# Nanobody design against D-dopachrome decarboxylase

The target was D-dopachrome decarboxylase: MPFVELDTNLPANRVPAGLEKRLCAAAASILGKPADRVNVTVRPGLTMALSGSTEPCAQLSVSSIGVVGTAEDNRSHSAHFFEFLTKELALGQDRILIRFFPLESWQIGKIGTVVTFL

The starting nanobody, numbered sequentially along its chain, was: QVQLVESGGGLVQAGGSLRLSCAASGSIYYIIHMGWYRQAPGKQRELVAVIFGFGTTKYADSVEGRSTISSDNAKNTVYLQLSSLKPEDTAVYYCNAEVLLATPNGDLGDYWGQGTQVTVSS

The two are predicted to dock like this:
């Protein structure tokens, strides 16, 4: 069950329409998960500095069970997410950072319990 | 909206091989995954193999070592090579795809082909 969160200082009118659905599809394909298991949030118009600069930038947080736990996997995920983000947001690679967060099933709450017991 | 057309099924002797093809057409923005399921008479439909848009593959244990899934993304086509076929592999094989539609709303769709019969004789 991936959680994908995009933070950007781009104003909302400069974030392409439908980005949340396209990021959902991209993350499903990159992580090898069904698209109905992917949860996306896009937060435009933020006050941000990245690498000491307030120029246009984005930060992606990718949290998932079982697929973001190794450097080799995350290197591959990073390459594909950068390709997607640079195209969609028209940002240079030096204006994007990605964080990966391995999750356990007991760290995800759903229907009043944790995914471990579902 | 999206149509999946399977081909390559038929009758084959045990120990033989077949190559199944599935072509996707229609209002496709992005194919998330394509794959193959099979259903023998009186049985539940089961996964055979799936390939994701960036090349990750998954196989059912029942075909491990005897199958290879691949894709030609330029043609929106997936292939399943089955080898060392057994009578137990007799089933209708269905193509499946999860797709982001090329529509104004960008909806997700889950599509199935009509199926192609594979019959393995002893």
């Amino acid at each position: 069950m991936p959680f994908v969160e995009l933070d950007t200082n781009l104003p909302a009118n400069r974030v392409p329409a439908g980005l949340e659905k396209r990021l959902c599809a991209a993350a499903a394909s990159i992580l090898g998960k069904p698209a109905d298991r992917v949860n996306v949030t896009v937060r435009p118009g933020l006050t941000m500095a990245l690498s000491g600069s307030t120029e246009p930038c984005a930060q992606l947080s990718v949290s998932s069970i079982g697929v973001v736990g190794t450097a080799e996997d995350n290197r591959s995920h990073s390459a594909h997410f950068f390709e997607f983000l640079t195209k969609e947001l028209a940002l240079g690679q030096d204006r994007i950072l990605i964080r990966f967060f391995p999750l356990e099933s007991w760290q995800i709450g759903k229907i009043g319990t944790v995914v471990t017991f579902l | 909206q999206v149509q999946l057309v399977e081909s390559g099924g038929g009758l084959v002797q045990a120990g033989g091989s077949l190559r199944l093809s599935c072509a996707a057409s229609g209002s496709i923005y992005y194919i998330i995954h394509m794959g193959w399921y099979r259903q023998a008479p009186g049985k539940q439909r089961e996964l055979v193999a799936v390939i994701f848009g960036f090349g990750t593959t998954k196989y059912a244990d029942s075909v491990e070592g005897r199958s290879t899934i691949s894709s030609d993304n330029a043609k929106n086509t997936v292939y399943l090579q089955l080898s060392s076929l057994k009578p137990e592999d007799t089933a209708v094989y269905y193509c499946n795809a999860e797709v982001l539609l090329a529509t104004p709303n960008g909806d997700l769709g889950d599509y199935w082909g009509q199926g192609t019969q594979v019959t393995v004789s002893s």

All structures and effects on binding were computed rather than measured.

## 1. F52L

As a result of F52L in CDR2, predicted affinity fell sharply. The phenylalanine had rested against target S29 and G32, whereas the leucine variant could not be placed reliably on the target. The starting design may have depended on the ring's broad surface, and it remained the parent sequence.

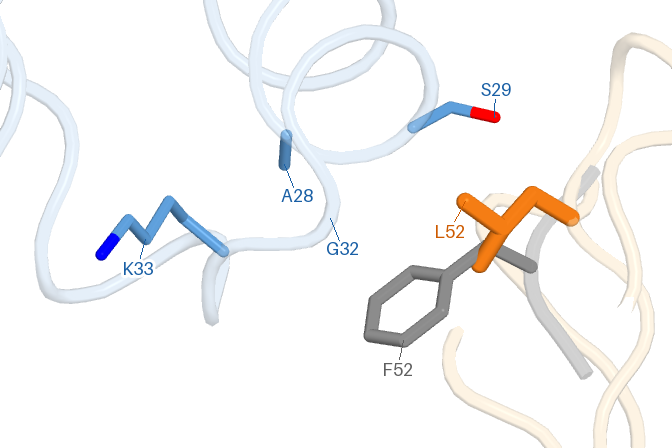
F52L beside target S29 and G32, with the old side chain gray, the new one orange and target residues blue. The close-ups each come from a single predicted structure, whose polar contacts are dashed; some don't hold up in repeat predictions, and the text doesn't count them.

## 2. I32L, G53L, A102P and G106Y

Relative to the parent sequence, the variant with I32L, G53L, A102P and G106Y was predicted to bind far worse. In the parent, I32 of CDR1 lay against target A25, A28 and S29, and G53 of CDR2 made a backbone hydrogen bond to that serine. In CDR3, A102 had no consistent contact and G106 only grazed target K21. No dependable complex emerged and no single edit could be blamed; all four were dropped.

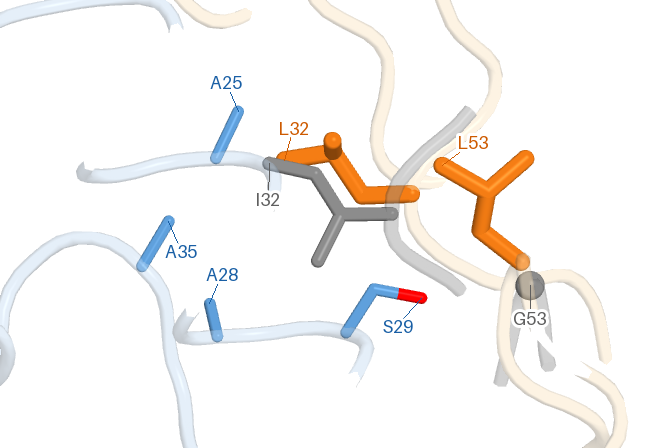
I32L and G53L near target A25, A28 and S29.

## 3. I32L

Judged against the parent sequence, the I32L variant's modelled hold was much looser. Isoleucine had fitted against target A25, A28 and S29, but leucine gave no trustworthy binding geometry and was discarded. Since the two are isomers, this helical patch appeared sensitive to side-chain shape.

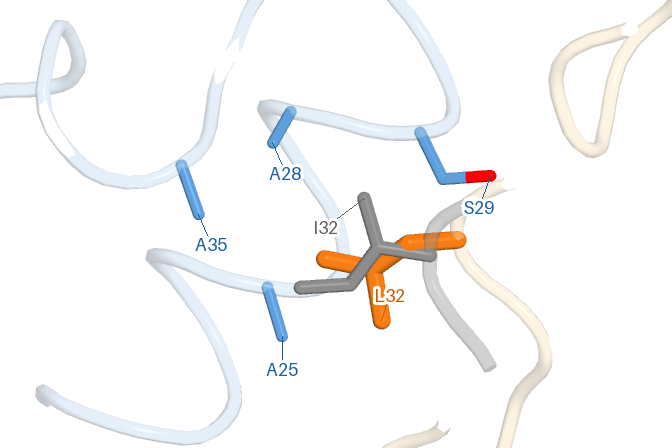
I32L facing target A25, A28 and S29.

## 4. F52V

The F52V variant performed far worse than the parent sequence in the predictions. Its position on the target was uncertain, and it was set aside. Valine was plausibly too short to replace the ring against target S29 and G32.

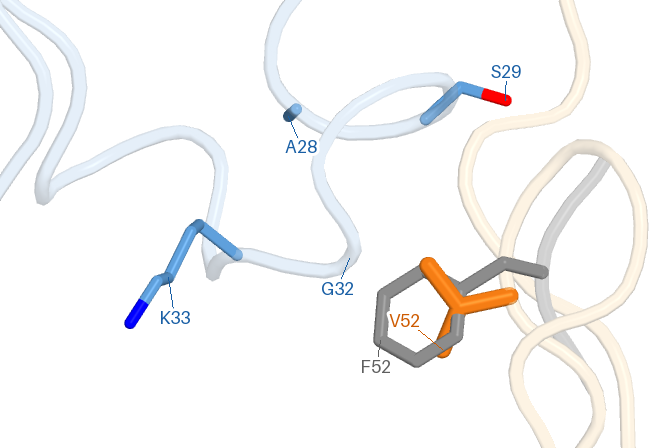
F52V near target S29, G32 and K33.

## 5. L100M

With L100M in CDR3, predicted affinity held roughly steady. Methionine kept leucine's contacts with target R22 and A25 and also reached K21, but binder L108 lost contact with target A35. Gain and loss may have cancelled, and leucine stayed.

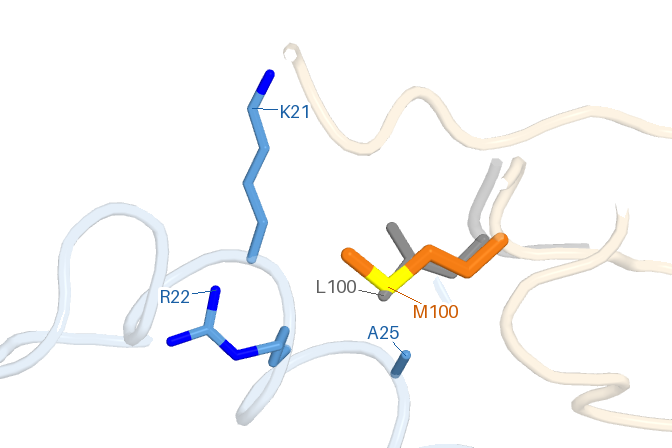
L100M beside target K21, R22 and A25.

## 6. F52T

Relative to the parent sequence, F52T was expected to bind worse. Small, polar threonine presumably could not cover target S29 and G32 as phenylalanine had, although there was no reliable structure to show this. The edit was dropped.

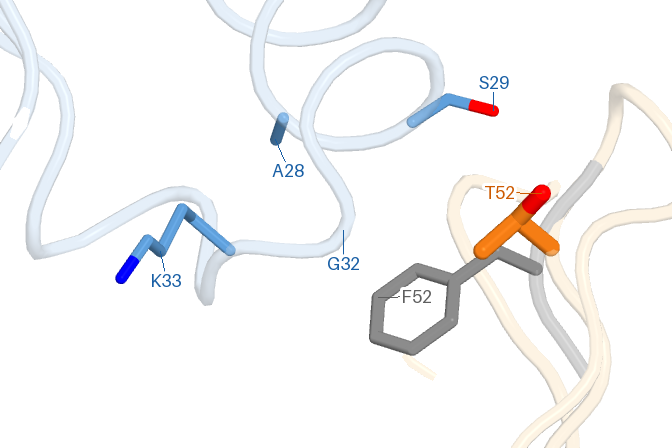
F52T near target S29, G32 and K33.

## 7. Y30F

Judged against the parent sequence, the Y30F variant's predicted hold was firmer. This CDR1 ring still lay against target A25 and S29, having lost its hydroxyl and its hydrogen bond to the serine. Binder I32 meanwhile gained a backbone hydrogen bond to that serine, perhaps a more favorable pairing. Y30F was carried forward.

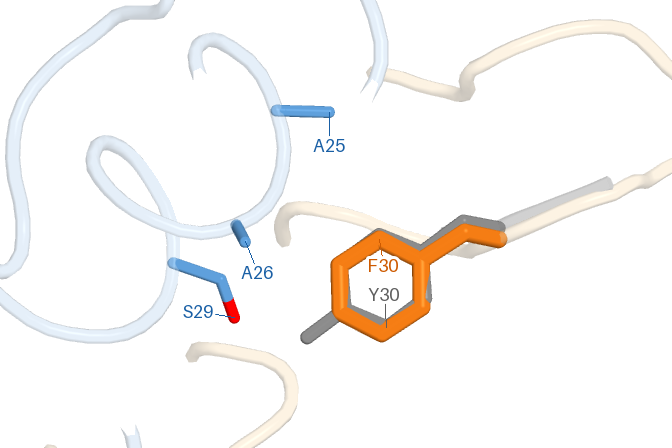
Y30F beside target A25, A26 and S29.

## 8. F52Y, F54Y and N105S

The variant combining F52Y, F54Y and N105S outperformed the parent sequence in the predictions. Binder Y52 stayed against target S29 and G32, lost the contact with K33 that phenylalanine made in this parent, and added a hydrogen bond to the G32 backbone. Binder Y54 preserved packing against target S29, I30 and H80 and a backbone bond to S29, while binder S105 preserved a backbone bond to target K21. The new bond may have helped, but no edit was isolated. All three entered the parent sequence.

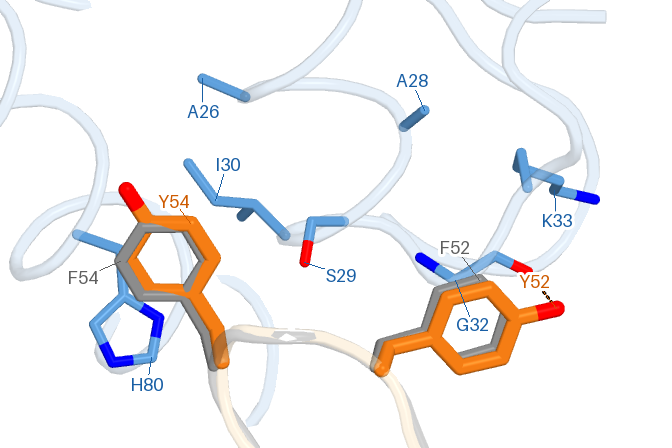
F52Y and F54Y around target S29, I30, G32 and H80.

## 9. Y29R, Y52R and Y54F

As a result of Y29R, Y52R and Y54F, computed affinity dropped steeply. R29 in CDR1 still touched target R22, possibly bringing like charges together. Binder R52 hydrogen-bonded to the backbone of target S29 instead of G32. Binder F54 lost the backbone bond to target S29, and binder K58 lost its bond to target G32. Any of these changes could have contributed, and none of the edits was kept.

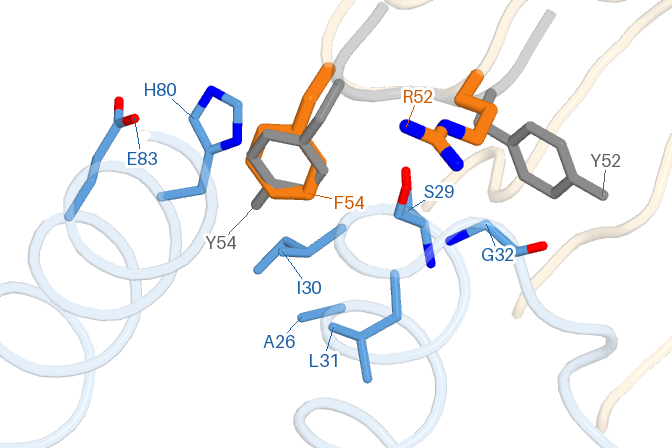
Y52R and Y54F around target S29, I30, G32 and H80.

## 10. I32Y

Relative to the parent sequence, I32Y was predicted to bind far worse. Isoleucine had packed against target A25, A28 and S29 and bonded to the serine through its backbone; tyrosine yielded no credible complex. Together with I32L, this suggested a closely fitted site, and isoleucine stayed.

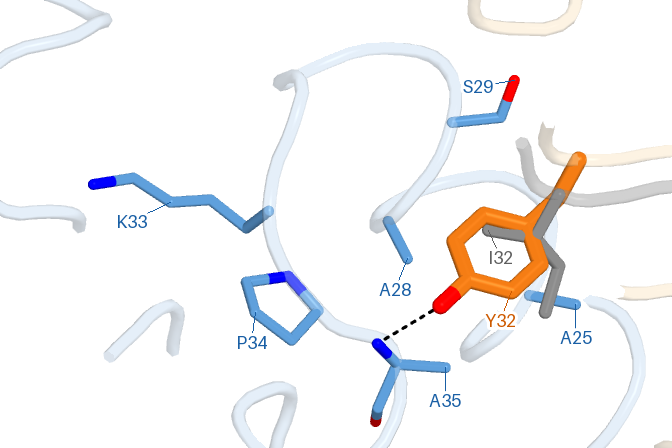
I32Y near target A25, A28, S29 and A35.

## 11. F30Y

Judged against the parent sequence, the F30Y variant's modelled grip was much looser. Restoring the hydroxyl recovered the hydrogen bond to target S29, but the ring lost contact with target A25. As in variant 7, phenylalanine was preferred, suggesting that nonpolar packing mattered more here than that bond. Binder F30 was retained.

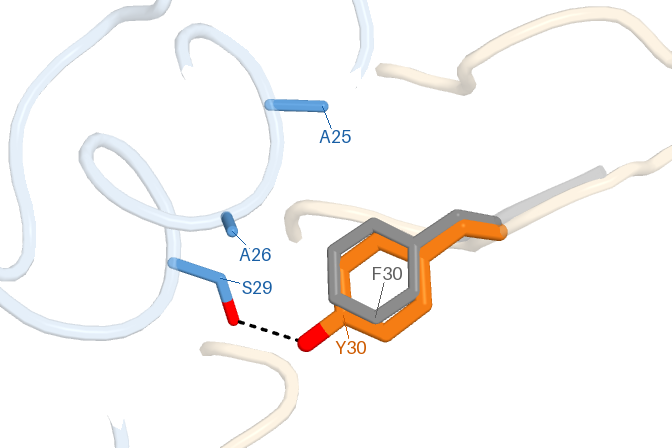
F30Y beside target A25, A26 and S29.

## 12. Y52L

The Y52L variant was predicted to perform about on par with the parent sequence. Leucine touched target S29 but gave up both packing and hydrogen bonding with G32. The contacts did not explain why leucine was tolerated here yet costly in variant 1; the intervening edits may have reduced reliance on this position. Tyrosine stayed.

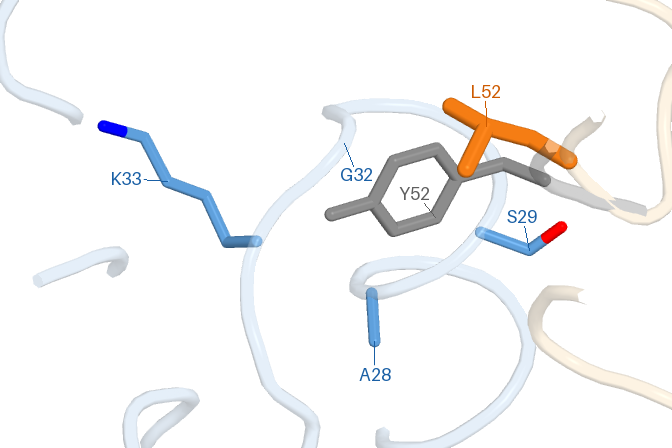
Y52L near target S29, G32 and K33.

## 13. G106Y

As a result of G106Y in CDR3, predicted affinity increased. Where glycine had merely brushed target K21, tyrosine spread over G18, K21 and R22 and hydrogen-bonded to the arginine. Lysine and arginine have long carbon stems, which likely suited an aromatic ring. The edit was adopted, its benefit having gone unseen among the other edits of variant 2.

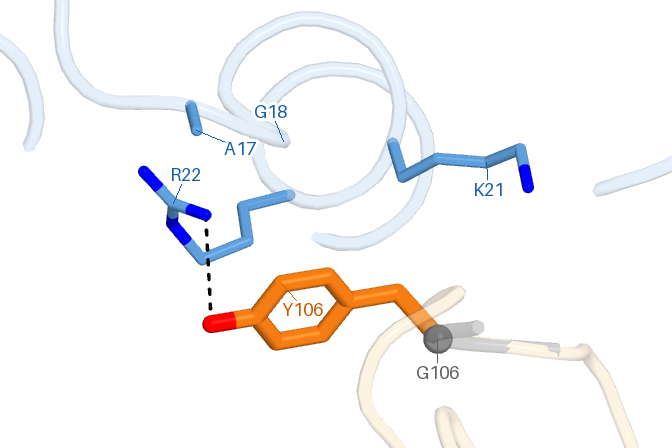
G106Y beside target G18, K21 and R22.

## 14. S105D, Y106W, L108F and D110N

Relative to the parent sequence, the CDR3 variant with S105D, Y106W, L108F and D110N was expected to bind better. Binder D105 kept the backbone bond to target K21 and placed a negative charge nearby. Binder W106 covered the same residues as tyrosine, trading the bond to target R22 for a backbone bond to K21. Binder F108 reached target K21, C24 and A25 as well as leucine's partner, A35.

Binder position 110 made no lasting contact before or after, while binder Y54 gained contact with target A26. Broader aromatic packing was a plausible cause, though credit could not be divided. All four edits were carried forward.

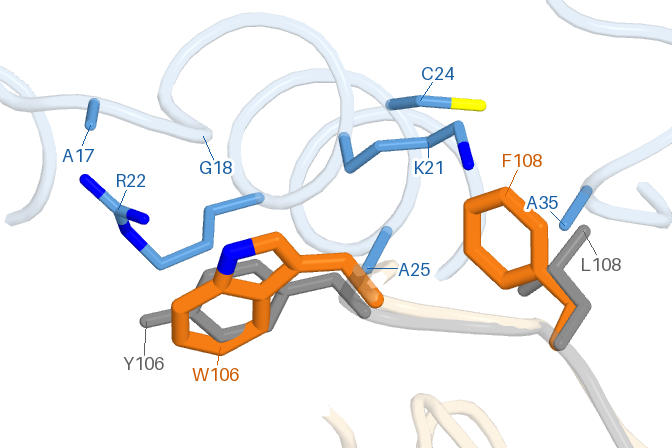
Y106W and L108F around target G18, K21, R22, C24, A25 and A35.

## 15. Y52V

Judged against the parent sequence, the Y52V variant's predicted hold was looser. Tyrosine, no longer hydrogen-bonded in this parent, had covered target S29 and G32. Valine reached only the serine, and binder Y54 lost contact with target A26. Valine again seemed too short and was rejected.

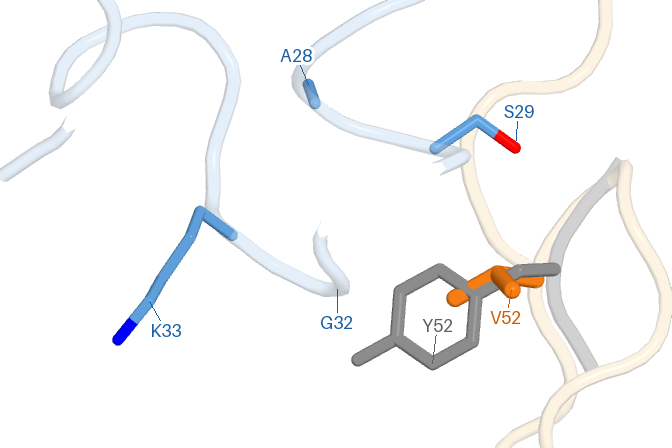
Y52V near target S29, G32 and K33.

## 16. L100F

The L100F variant performed far worse than the parent sequence in the predictions. Phenylalanine added target K21 to leucine's contacts with R22 and A25, and binder D107 gained a salt bridge to that lysine. However, binder D105 lost its backbone bond to target K21, and binder W106 lost its packing against target G18 and K21. The bulky ring probably disturbed its CDR3 neighbors, so leucine stayed.

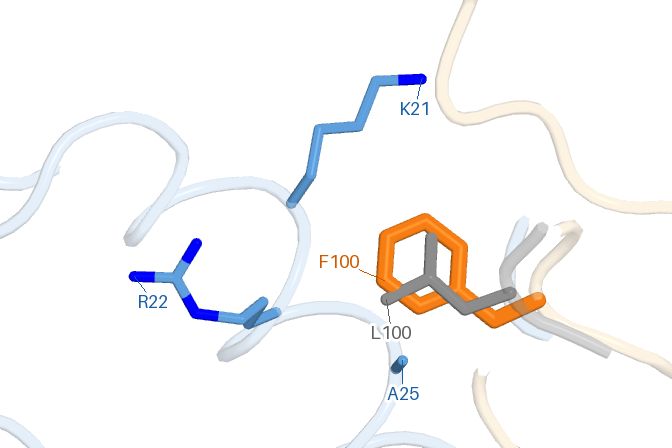
L100F beside target K21, R22 and A25.

## 17. D105N, W106D and F108Y

As a result of D105N, W106D and F108Y, computed affinity decreased. Binder N105 lost the backbone bond to target K21 and scarcely reached it. Binder D106 still engaged that lysine but no longer covered target G18 or R22. Binder Y108 kept the ring's contacts and added a hydrogen bond to the target K21 backbone. The losses apparently outweighed this gain, and the edits were dropped.

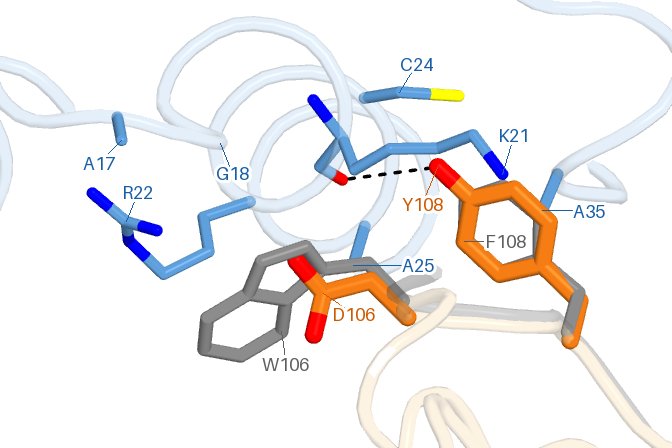
W106D and F108Y around target G18, K21, R22, C24, A25 and A35.

## The final design and the target's preferences

Variant 14 was the best overall, predicted to bind far better than the starting nanobody. It carried Y30F, F52Y, F54Y, N105D, G106W, L108F and D110N: QVQLVESGGGLVQAGGSLRLSCAASGSIYFIIHMGWYRQAPGKQRELVAVIYGYGTTKYADSVEGRSTISSDNAKNTVYLQLSSLKPEDTAVYYCNAEVLLATPDWDFGNYWGQGTQVTVSS

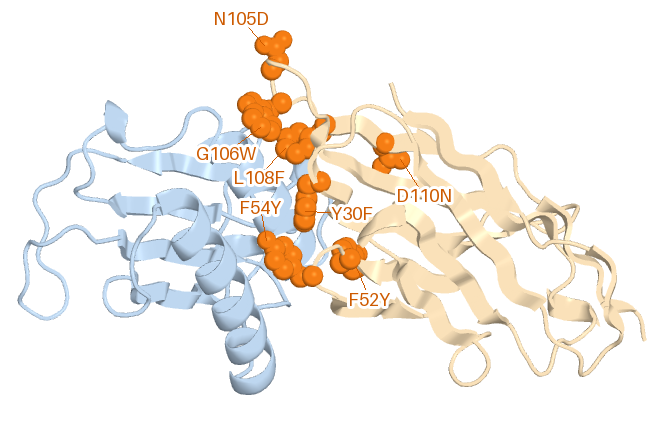
The final complex, with the target pale blue, the binder pale orange and side chains that differ from the start as orange spheres.

The predictions favored nonpolar and aromatic packing along the target helix from K21 to I30, supported by backbone hydrogen bonds from binder I32 and G53 to target S29 and from binder D105 and W106 to target K21. In CDR1 and CDR2, they favored phenylalanine at 30, isoleucine at 32 and an aromatic ring at 52, although leucine was tolerated there in one improved parent. Binder Y54 extended the interface to target H80.

In CDR3, they favored a medium-sized aliphatic side chain at 100 and a large aromatic at 106. Phenylalanine at 108 broadened the contact, though it was never tested alone, and binder E98 bonded to the backbone of target A35.

The predictions argued against tyrosine at binder position 30, leucine or tyrosine at 32, short branched residues at 52 and phenylalanine at 100. An added hydrogen bond or salt bridge generally did not pay when existing packing was lost along with it.